Researcher: The target is antibiotic biosynthesis monooxygenase from an Anaerolineales bacterium: MYGTIAKVTAQPDKIEALRALAARLELAPGQIARYVYRMDANPQEYMLVAVFENRAAYQANATSPAQHKRFMELRSLLTADPEWHDGDIVDSQVQ

The starting nanobody, numbered sequentially along its chain, is: QVQLVESGGGLVQPGGSLRLSCAASGFTFSEYVMGWFRQDPGKEREFVAALSWDGSTAAYADSVKGRFTISRDNAKNTLYLQMNNPKPEDTAVYYCARGPAGHIYRRREYYPYWGQGTQVTVSS

Computed backbone of the complex, before any changes:
Amino acid sequence: MYGTIAKVTAQPDKIEALRALAARLELAPGQIARYVYRMDANPQEYMLVAVFENRAAYQANATSPAQHKRFMELRSLLTADPEWHDGDIVDSQVQ
Amino acid sequence: QVQLVESGGGLVQPGGSLRLSCAASGFTFSEYVMGWFRQDPGKEREFVAALSWDGSTAAYADSVKGRFTISRDNAKNTLYLQMNNPKPEDTAVYYCARGPAGHIYRRREYYPYWGQGTQVTVSS
Repeated sequence: MYGTIAKVTAQPDKIEALRALAARLELAPGQIARYVYRMDANPQEYMLVAVFENRAAYQANATSPAQHKRFMELRSLLTADPEWHDGDIVDSQVQ
Repeated sequence: QVQLVESGGGLVQPGGSLRLSCAASGFTFSEYVMGWFRQDPGKEREFVAALSWDGSTAAYADSVKGRFTISRDNAKNTLYLQMNNPKPEDTAVYYCARGPAGHIYRRREYYPYWGQGTQVTVSS
């Protein structure tokens, strides 16, 4: 599995719009899971976690027109571009 | 149709300077990360530099950092690479590439659109 952990900061007046955007987004082809953390230390700060089957699925999504549209909607709600942390998921356990 | 056309390549002497340009059309230029890659004969394209959509964040290969500057003019749909103090090892075909929005990737697999390339030769 492969994915990213992205730190984003919502504009102060866009928090509800960010929550609404997250609630209506579907998983992309090859995406296994999405987690959206609101950080305890700063309620404008979110960690967006995306889990894909493999790197090829992640790359296909990253270069797709559908992802471009999703990102542009997200970006309009943020104070800056995300801080991206891409990597292999080397261990996971779920119930 | 996405089109990227590089220009400004040629012969340059070590310690000189050269500016590459990339004219973009067929897409909203100001939405995308843009990058420069280069290729030696028989080798794979290697990352040189990339620039965020608004020009605020740049990434450079270690080999060119401090010597090359990437910039863009969104009003002219043009990407630039200013090559200062070029070295013989900078001799290559230079390619303009379009990446995704909001994420600067260093790997060529994230750049689905490329120009034809422009030759840069650094003479002794």

Modeller: All structures and binding effects here come from computation, not measurement.

Researcher: Binder Tyr32, in CDR1, rests against target His68. What does swapping tyrosine 32 to leucine do to binding?

Modeller: It impairs predicted binding. Leucine still meets His68, as binder Ala101 now does, while binder Asp54 comes near the like-charged target Asp81. An aromatic ring may suit the histidine better.

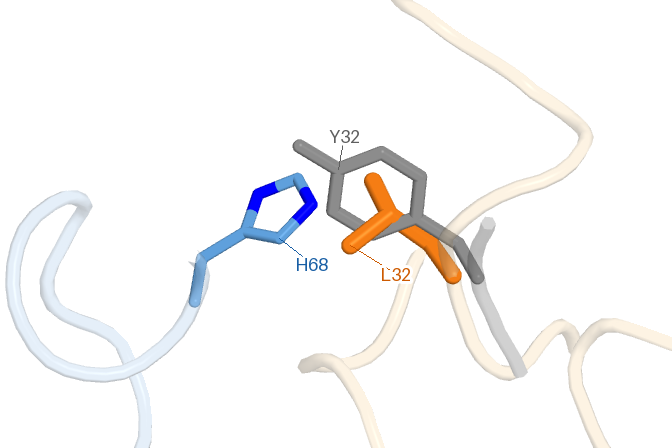
Tyrosine 32 to leucine beside target His68, with the old side chain gray, the new one orange and target residues blue. Each close-up shows one of several predicted models, with close polar atoms joined by dashes; a bond that most other predictions lack is treated as absent in the text.

Researcher: Binder Tyr110, in CDR3, lies against target Tyr58, Gln59 and Ala62. Does tyrosine 110 to histidine outperform the parent sequence?

Modeller: No, it is predicted to underperform badly, and no reliable bound arrangement emerges. The smaller, more polar ring probably covers this stretch of helix less well.

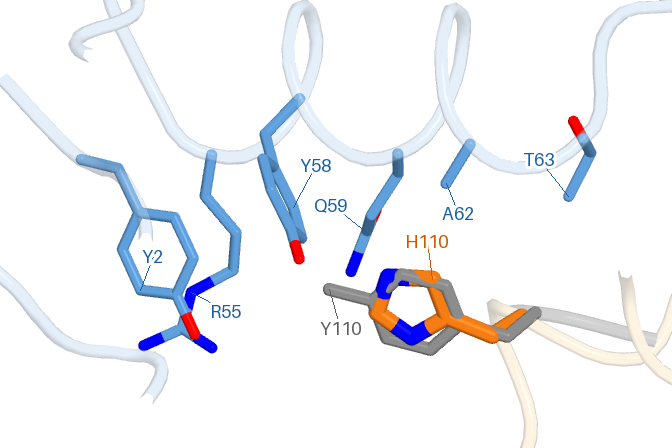
Tyrosine 110 to histidine, with target Tyr58, Gln59 and Ala62.

Researcher: Binder Ser52 grazes target Asp81, and binder Gly102 makes a backbone hydrogen bond to target Trp84. Would serine 52 to tyrosine with glycine 102 to methionine bind better or worse?

Modeller: Far worse, by prediction, and the binder cannot be placed with confidence. Both swaps add bulk, so either could crowd the interface.

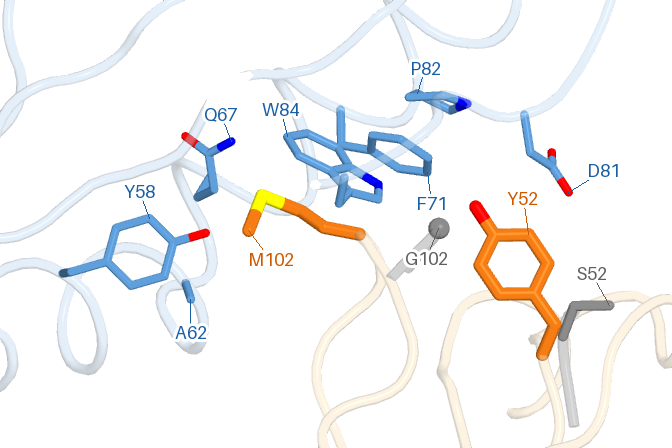
Serine 52 to tyrosine and glycine 102 to methionine, with target Phe71, Asp81 and Trp84.

Researcher: Does tyrosine 32 to serine with glycine 102 to serine enhance affinity? The old residues contact target His68 and Trp84, respectively.

Modeller: No, predicted affinity is greatly diminished, with no dependable picture of the complex. Losing the ring or glycine's backbone freedom could be responsible.

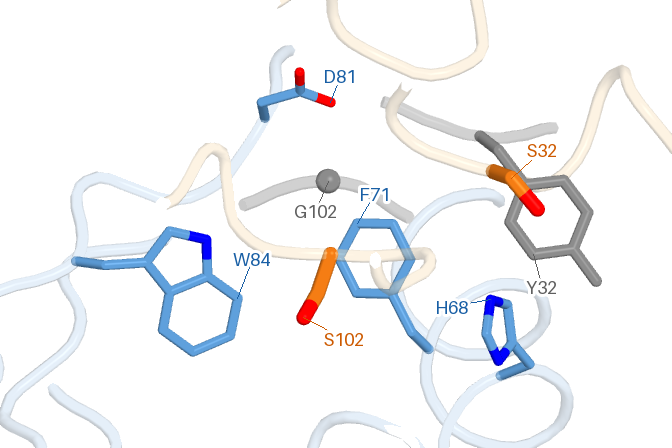
Tyrosine 32 to serine and glycine 102 to serine, with target His68 and Trp84.

Researcher: Binder Tyr105 hydrogen-bonds to target Tyr58 and leans on it and Ala62. Would one anticipate weaker binding from tyrosine 105 to arginine, plus serine 52 to tyrosine beside target Asp81?

Modeller: Yes, much weaker binding is anticipated. The binder's placement is uncertain, so contacts offer no explanation, and neither swap can be singled out.

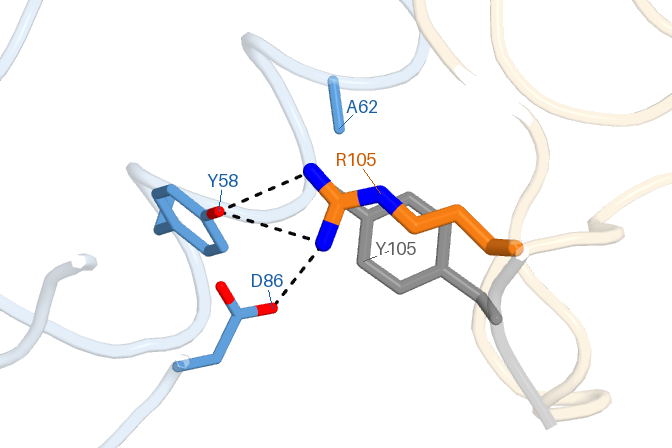
Tyrosine 105 to arginine, with target Tyr58, Ala62 and Asp86.

Researcher: Binder Arg107 sits near target Arg55, also positive. What does arginine 107 to glutamate do, together with tyrosine 105 to phenylalanine at the contact with target Tyr58 and Ala62?

Modeller: The pair enhances predicted binding, and both swaps enter the parent sequence. Phe105 keeps the packing without the hydrogen bond, and Glu107 has no lasting target contact. Relief of charge repulsion is a plausible reason, though the more hydrophobic ring could also contribute.

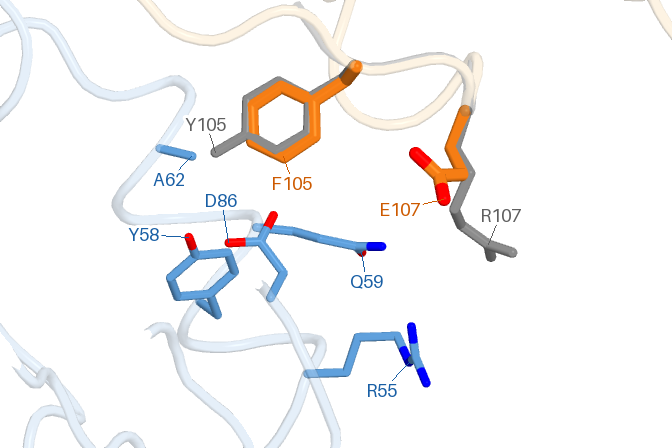
Tyrosine 105 to phenylalanine and arginine 107 to glutamate, with target Arg55, Tyr58 and Ala62.

Researcher: Does tyrosine 32 to asparagine with tyrosine 110 to aspartate outperform this new parent sequence? The first ring touches target His68, the second target Tyr58, Gln59 and Ala62.

Modeller: No, it is predicted to underperform by a wide margin. Asn32 only brushes His68, and Asp110 trades the packing for a salt bridge to target Arg55. The charge pair apparently cannot make up for the lost rings.

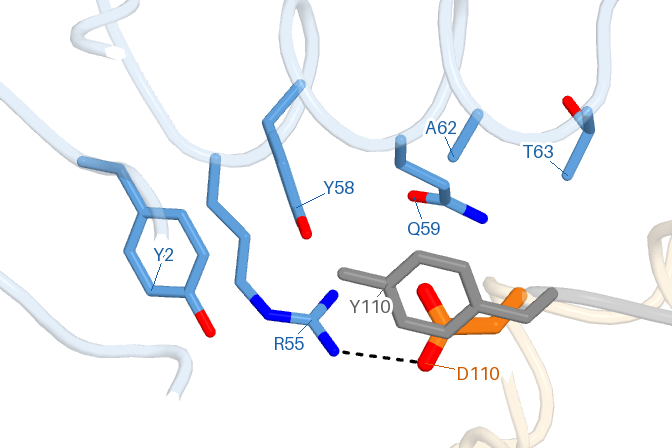
Tyrosine 110 to aspartate, with target Arg55, Tyr58, Gln59 and Ala62.

Researcher: Binder Trp53 hydrogen-bonds to target Asp81, while binder His103 rests on target Trp84 and hydrogen-bonds to Asp86. Would tryptophan 53 to serine with histidine 103 to arginine bind better or worse?

Modeller: Worse, as modelled. Arg103 stays on Trp84 and forms a salt bridge with Asp86, but Ser53 finds no stable partner, and binder Phe105 and Tyr110 both lose target Tyr58. Those losses may outweigh the salt bridge.

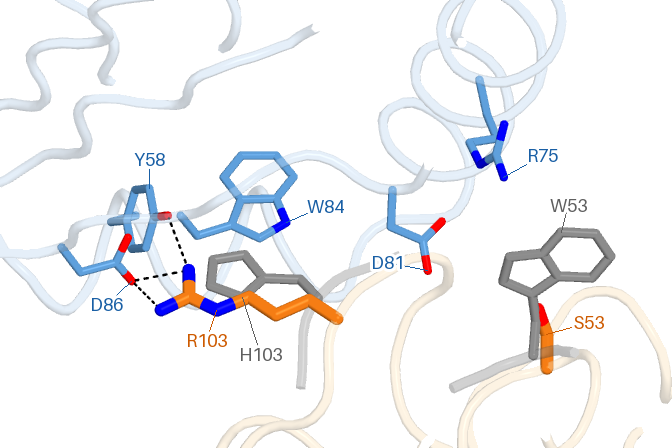
Tryptophan 53 to serine and histidine 103 to arginine, with target Asp81, Trp84 and Asp86.

Researcher: Does tryptophan 53 to tyrosine with phenylalanine 105 to tyrosine enhance affinity? The tryptophan bonds to target Asp81, and the phenylalanine covers target Tyr58 and Ala62.

Modeller: No, computed affinity is sharply diminished. Tyr53 lies against target Arg75 instead, while Tyr105 keeps the packing and regains its hydrogen bond to Tyr58. These contacts do not explain so large a drop.

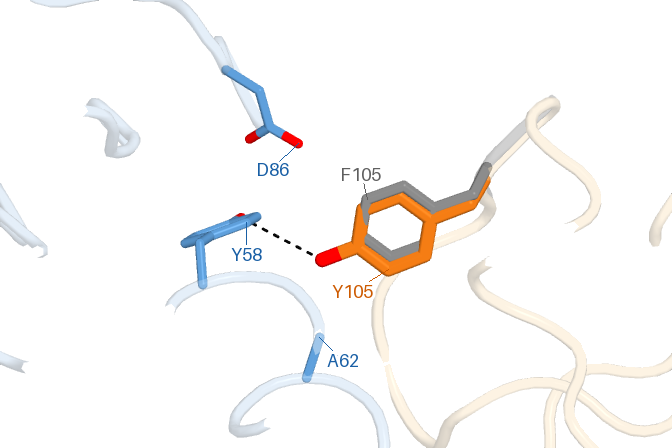
Phenylalanine 105 to tyrosine, with target Tyr58, Ala62 and Asp86.

Researcher: Would one anticipate weaker binding from glycine 102 to tyrosine alone, where the binder's backbone bonds to target Trp84?

Modeller: Yes, far weaker binding is anticipated. The bond survives and the ring reaches target Phe71, but binder Asp54 approaches target Asp81. Fitting a side chain here may strain the loop or shift the binder.

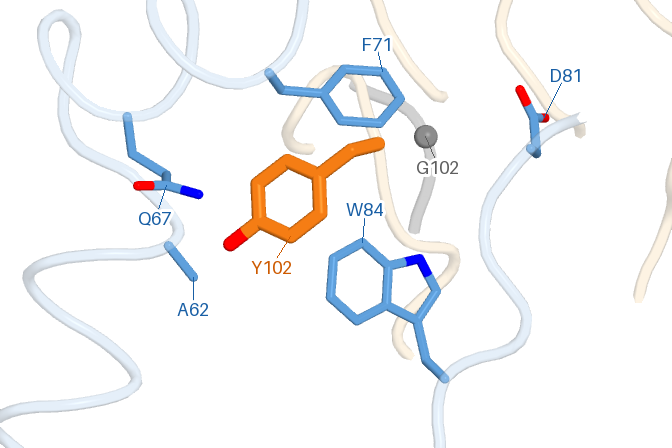
Glycine 102 to tyrosine, with target Phe71, Asp81 and Trp84.

Researcher: Binder Pro112, in CDR3, sits against target Thr63. Explain what proline 112 to isoleucine does to binding.

Modeller: It enhances predicted binding and joins the parent sequence. Ile112 keeps the Thr63 contact, while binder Trp53 loses its hydrogen bond to target Asp81. The contacts show no clear reason for the gain; perhaps the branched side chain fits better, or the backbone relaxes without proline.

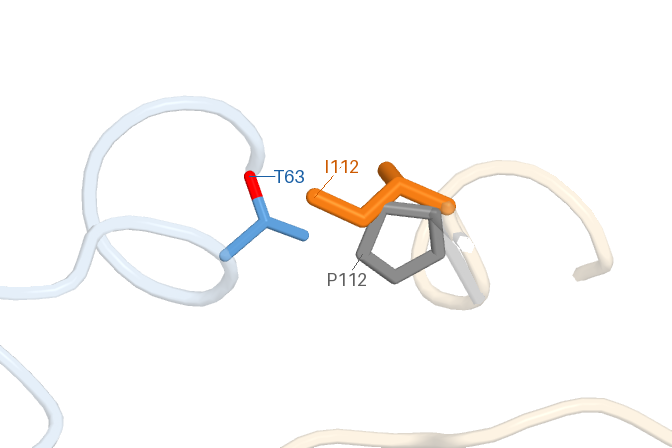
Proline 112 to isoleucine, with target Thr63.

Researcher: Binder Glu109 now lies against target Gln59 and makes a backbone hydrogen bond to it. Does glutamate 109 to leucine, with tyrosine 32 to serine at target His68, outperform the parent sequence?

Modeller: No, it is predicted to underperform. Leu109 keeps only the backbone bond, and binder Ser32 and Glu31 no longer pack against His68. That thinner packing probably outweighs a new salt bridge from binder Glu107 to target Arg55.

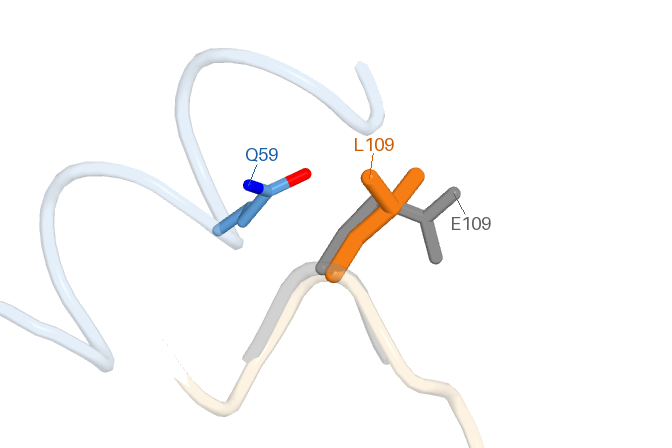
Glutamate 109 to leucine, with target Gln59.

Researcher: Would tyrosine 110 to valine, replacing the ring over target Tyr58, Gln59 and Ala62, bind better or worse?

Modeller: Worse, according to the prediction. Val110 touches target Gln59 and Thr63 but misses Tyr58 and Ala62. Valine seems too short to span the patch, even though binder His103 now meets Tyr58 and binder Glu107 pairs with target Arg55.

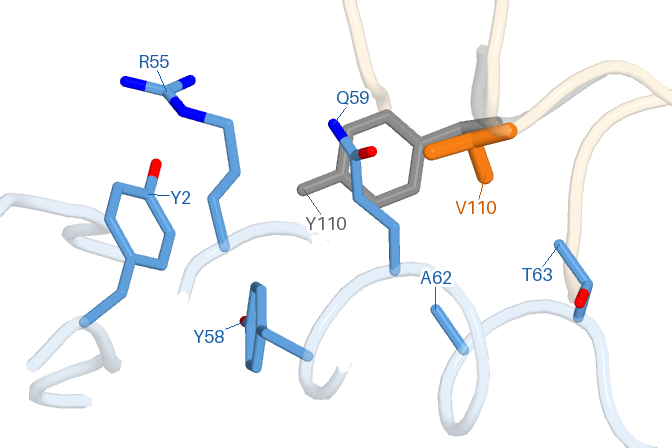
Tyrosine 110 to valine, with target Tyr58, Gln59, Ala62 and Thr63.

Researcher: Does glycine 102 to proline, at the backbone hydrogen bond to target Trp84, show enhanced affinity?

Modeller: No, expected affinity is much diminished. Pro102 presses against target Phe71 and Trp84, but the bond disappears. Proline has no amide hydrogen and restricts the backbone, and either could matter here.

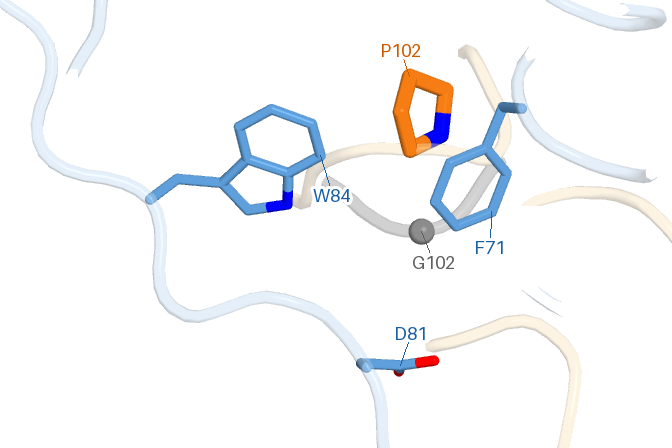
Glycine 102 to proline, with target Phe71 and Trp84.

Researcher: Would one anticipate weaker binding from histidine 103 to threonine? The histidine lies on target Trp84 and hydrogen-bonds to target Asp86.

Modeller: Yes, much weaker binding is anticipated. Thr103 still touches Trp84 and even hydrogen-bonds to it, but loses Asp86. Histidine probably has the shape and reach to serve both strand residues.

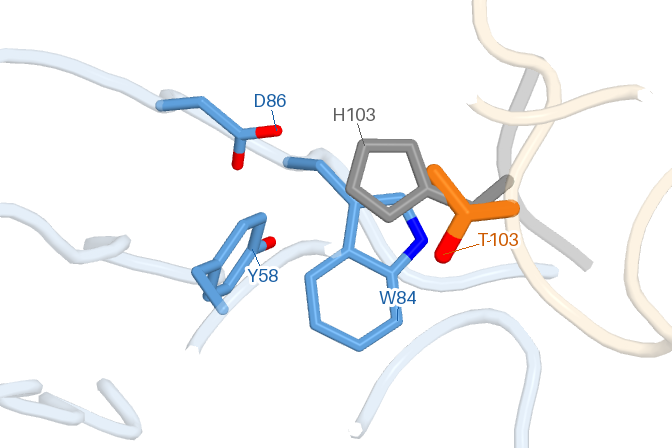
Histidine 103 to threonine, with target Trp84 and Asp86.

Researcher: What does glycine 102 to tyrosine with isoleucine 112 to aspartate do to binding? The old residues meet target Trp84 and Thr63, respectively.

Modeller: It severely impairs predicted binding. Tyr102 keeps the backbone bond and contacts target Ala62, Gln67, Phe71 and Trp84, while Asp112 hardly reaches Thr63. Loop strain and lost packing may both contribute.

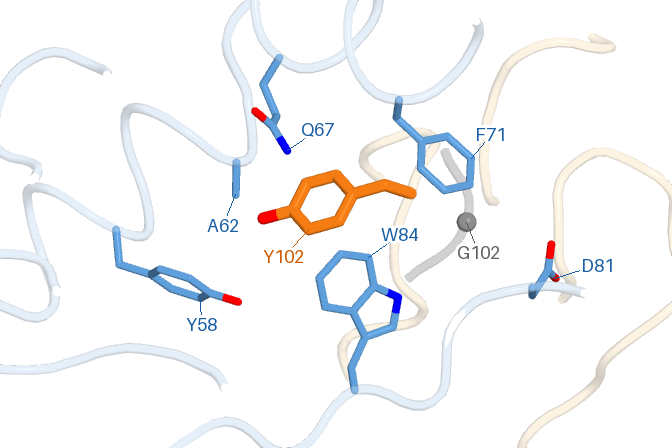
Glycine 102 to tyrosine, with target Ala62, Gln67, Phe71 and Trp84.

Researcher: Binder Glu31, in CDR1, hydrogen-bonds to target His68 and lies against it and Met72. Does glutamate 31 to tryptophan outperform the parent sequence?

Modeller: No, it is predicted to underperform greatly. Trp31 keeps only Met72. Binder Trp53 regains its bond to target Asp81, but binder Asp54 also nears that negative charge. Losing the hold on His68 is a likely cause.

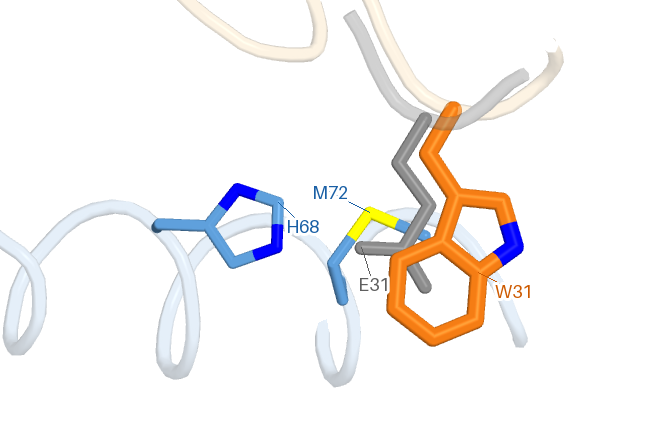
Glutamate 31 to tryptophan, with target His68 and Met72.

Researcher: Would glycine 102 to tyrosine with phenylalanine 105 to arginine bind better or worse? The glycine bonds to target Trp84, and the phenylalanine rests on target Tyr58 and Ala62.

Modeller: Far worse, as computed. Tyr102 again packs widely and keeps its backbone bond. Arg105 leaves Tyr58 and Ala62 for a salt bridge with target Asp86, close to the positive target Arg55. Repulsion and lost packing may add to the cost of replacing glycine.

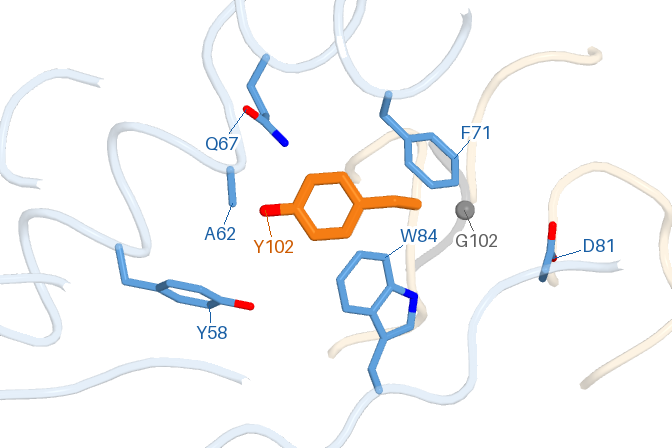
Glycine 102 to tyrosine, with target Tyr58, Ala62, Phe71 and Trp84.

Researcher: Which design is best overall?

Modeller: The best predicted binder carries tyrosine 105 to phenylalanine, arginine 107 to glutamate and proline 112 to isoleucine, and its interface is modelled with confidence: QVQLVESGGGLVQPGGSLRLSCAASGFTFSEYVMGWFRQDPGKEREFVAALSWDGSTAAYADSVKGRFTISRDNAKNTLYLQMNNPKPEDTAVYYCARGPAGHIFREREYYIYWGQGTQVTVSS

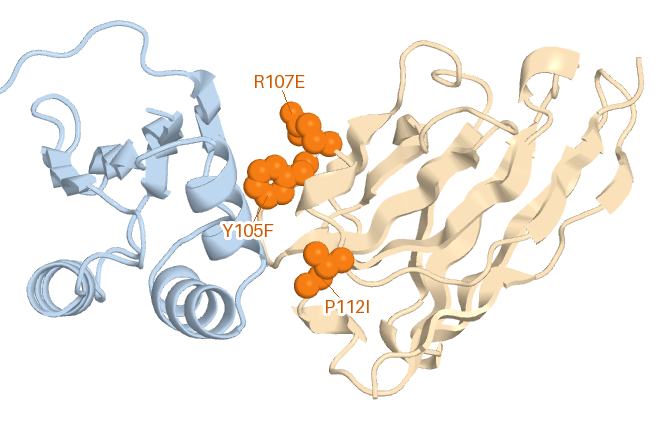
The final complex, with the target pale blue, the binder pale orange and side chains that differ from the start as orange spheres.

Researcher: What does this target want from a binder?

Modeller: The predictions favor aromatic rings at binder positions 105 and 110 over the target helix around Tyr58 and Ala62, and isoleucine at 112 against target Thr63. Along the target strand, they favor binder Gly102 bonding to Trp84 and binder His103 spanning Trp84 and Asp86. Target His68 is best served by binder Glu31's hydrogen bond and Tyr32's ring. Glutamate appears preferable to arginine at binder position 107, although its effect is never separated from Phe105's.

They argue against replacing binder Gly102, shrinking the tyrosines at 32 and 110, or placing positive charge near target Arg55. Designs that gain a salt bridge while giving up aromatic packing are consistently predicted to bind less well.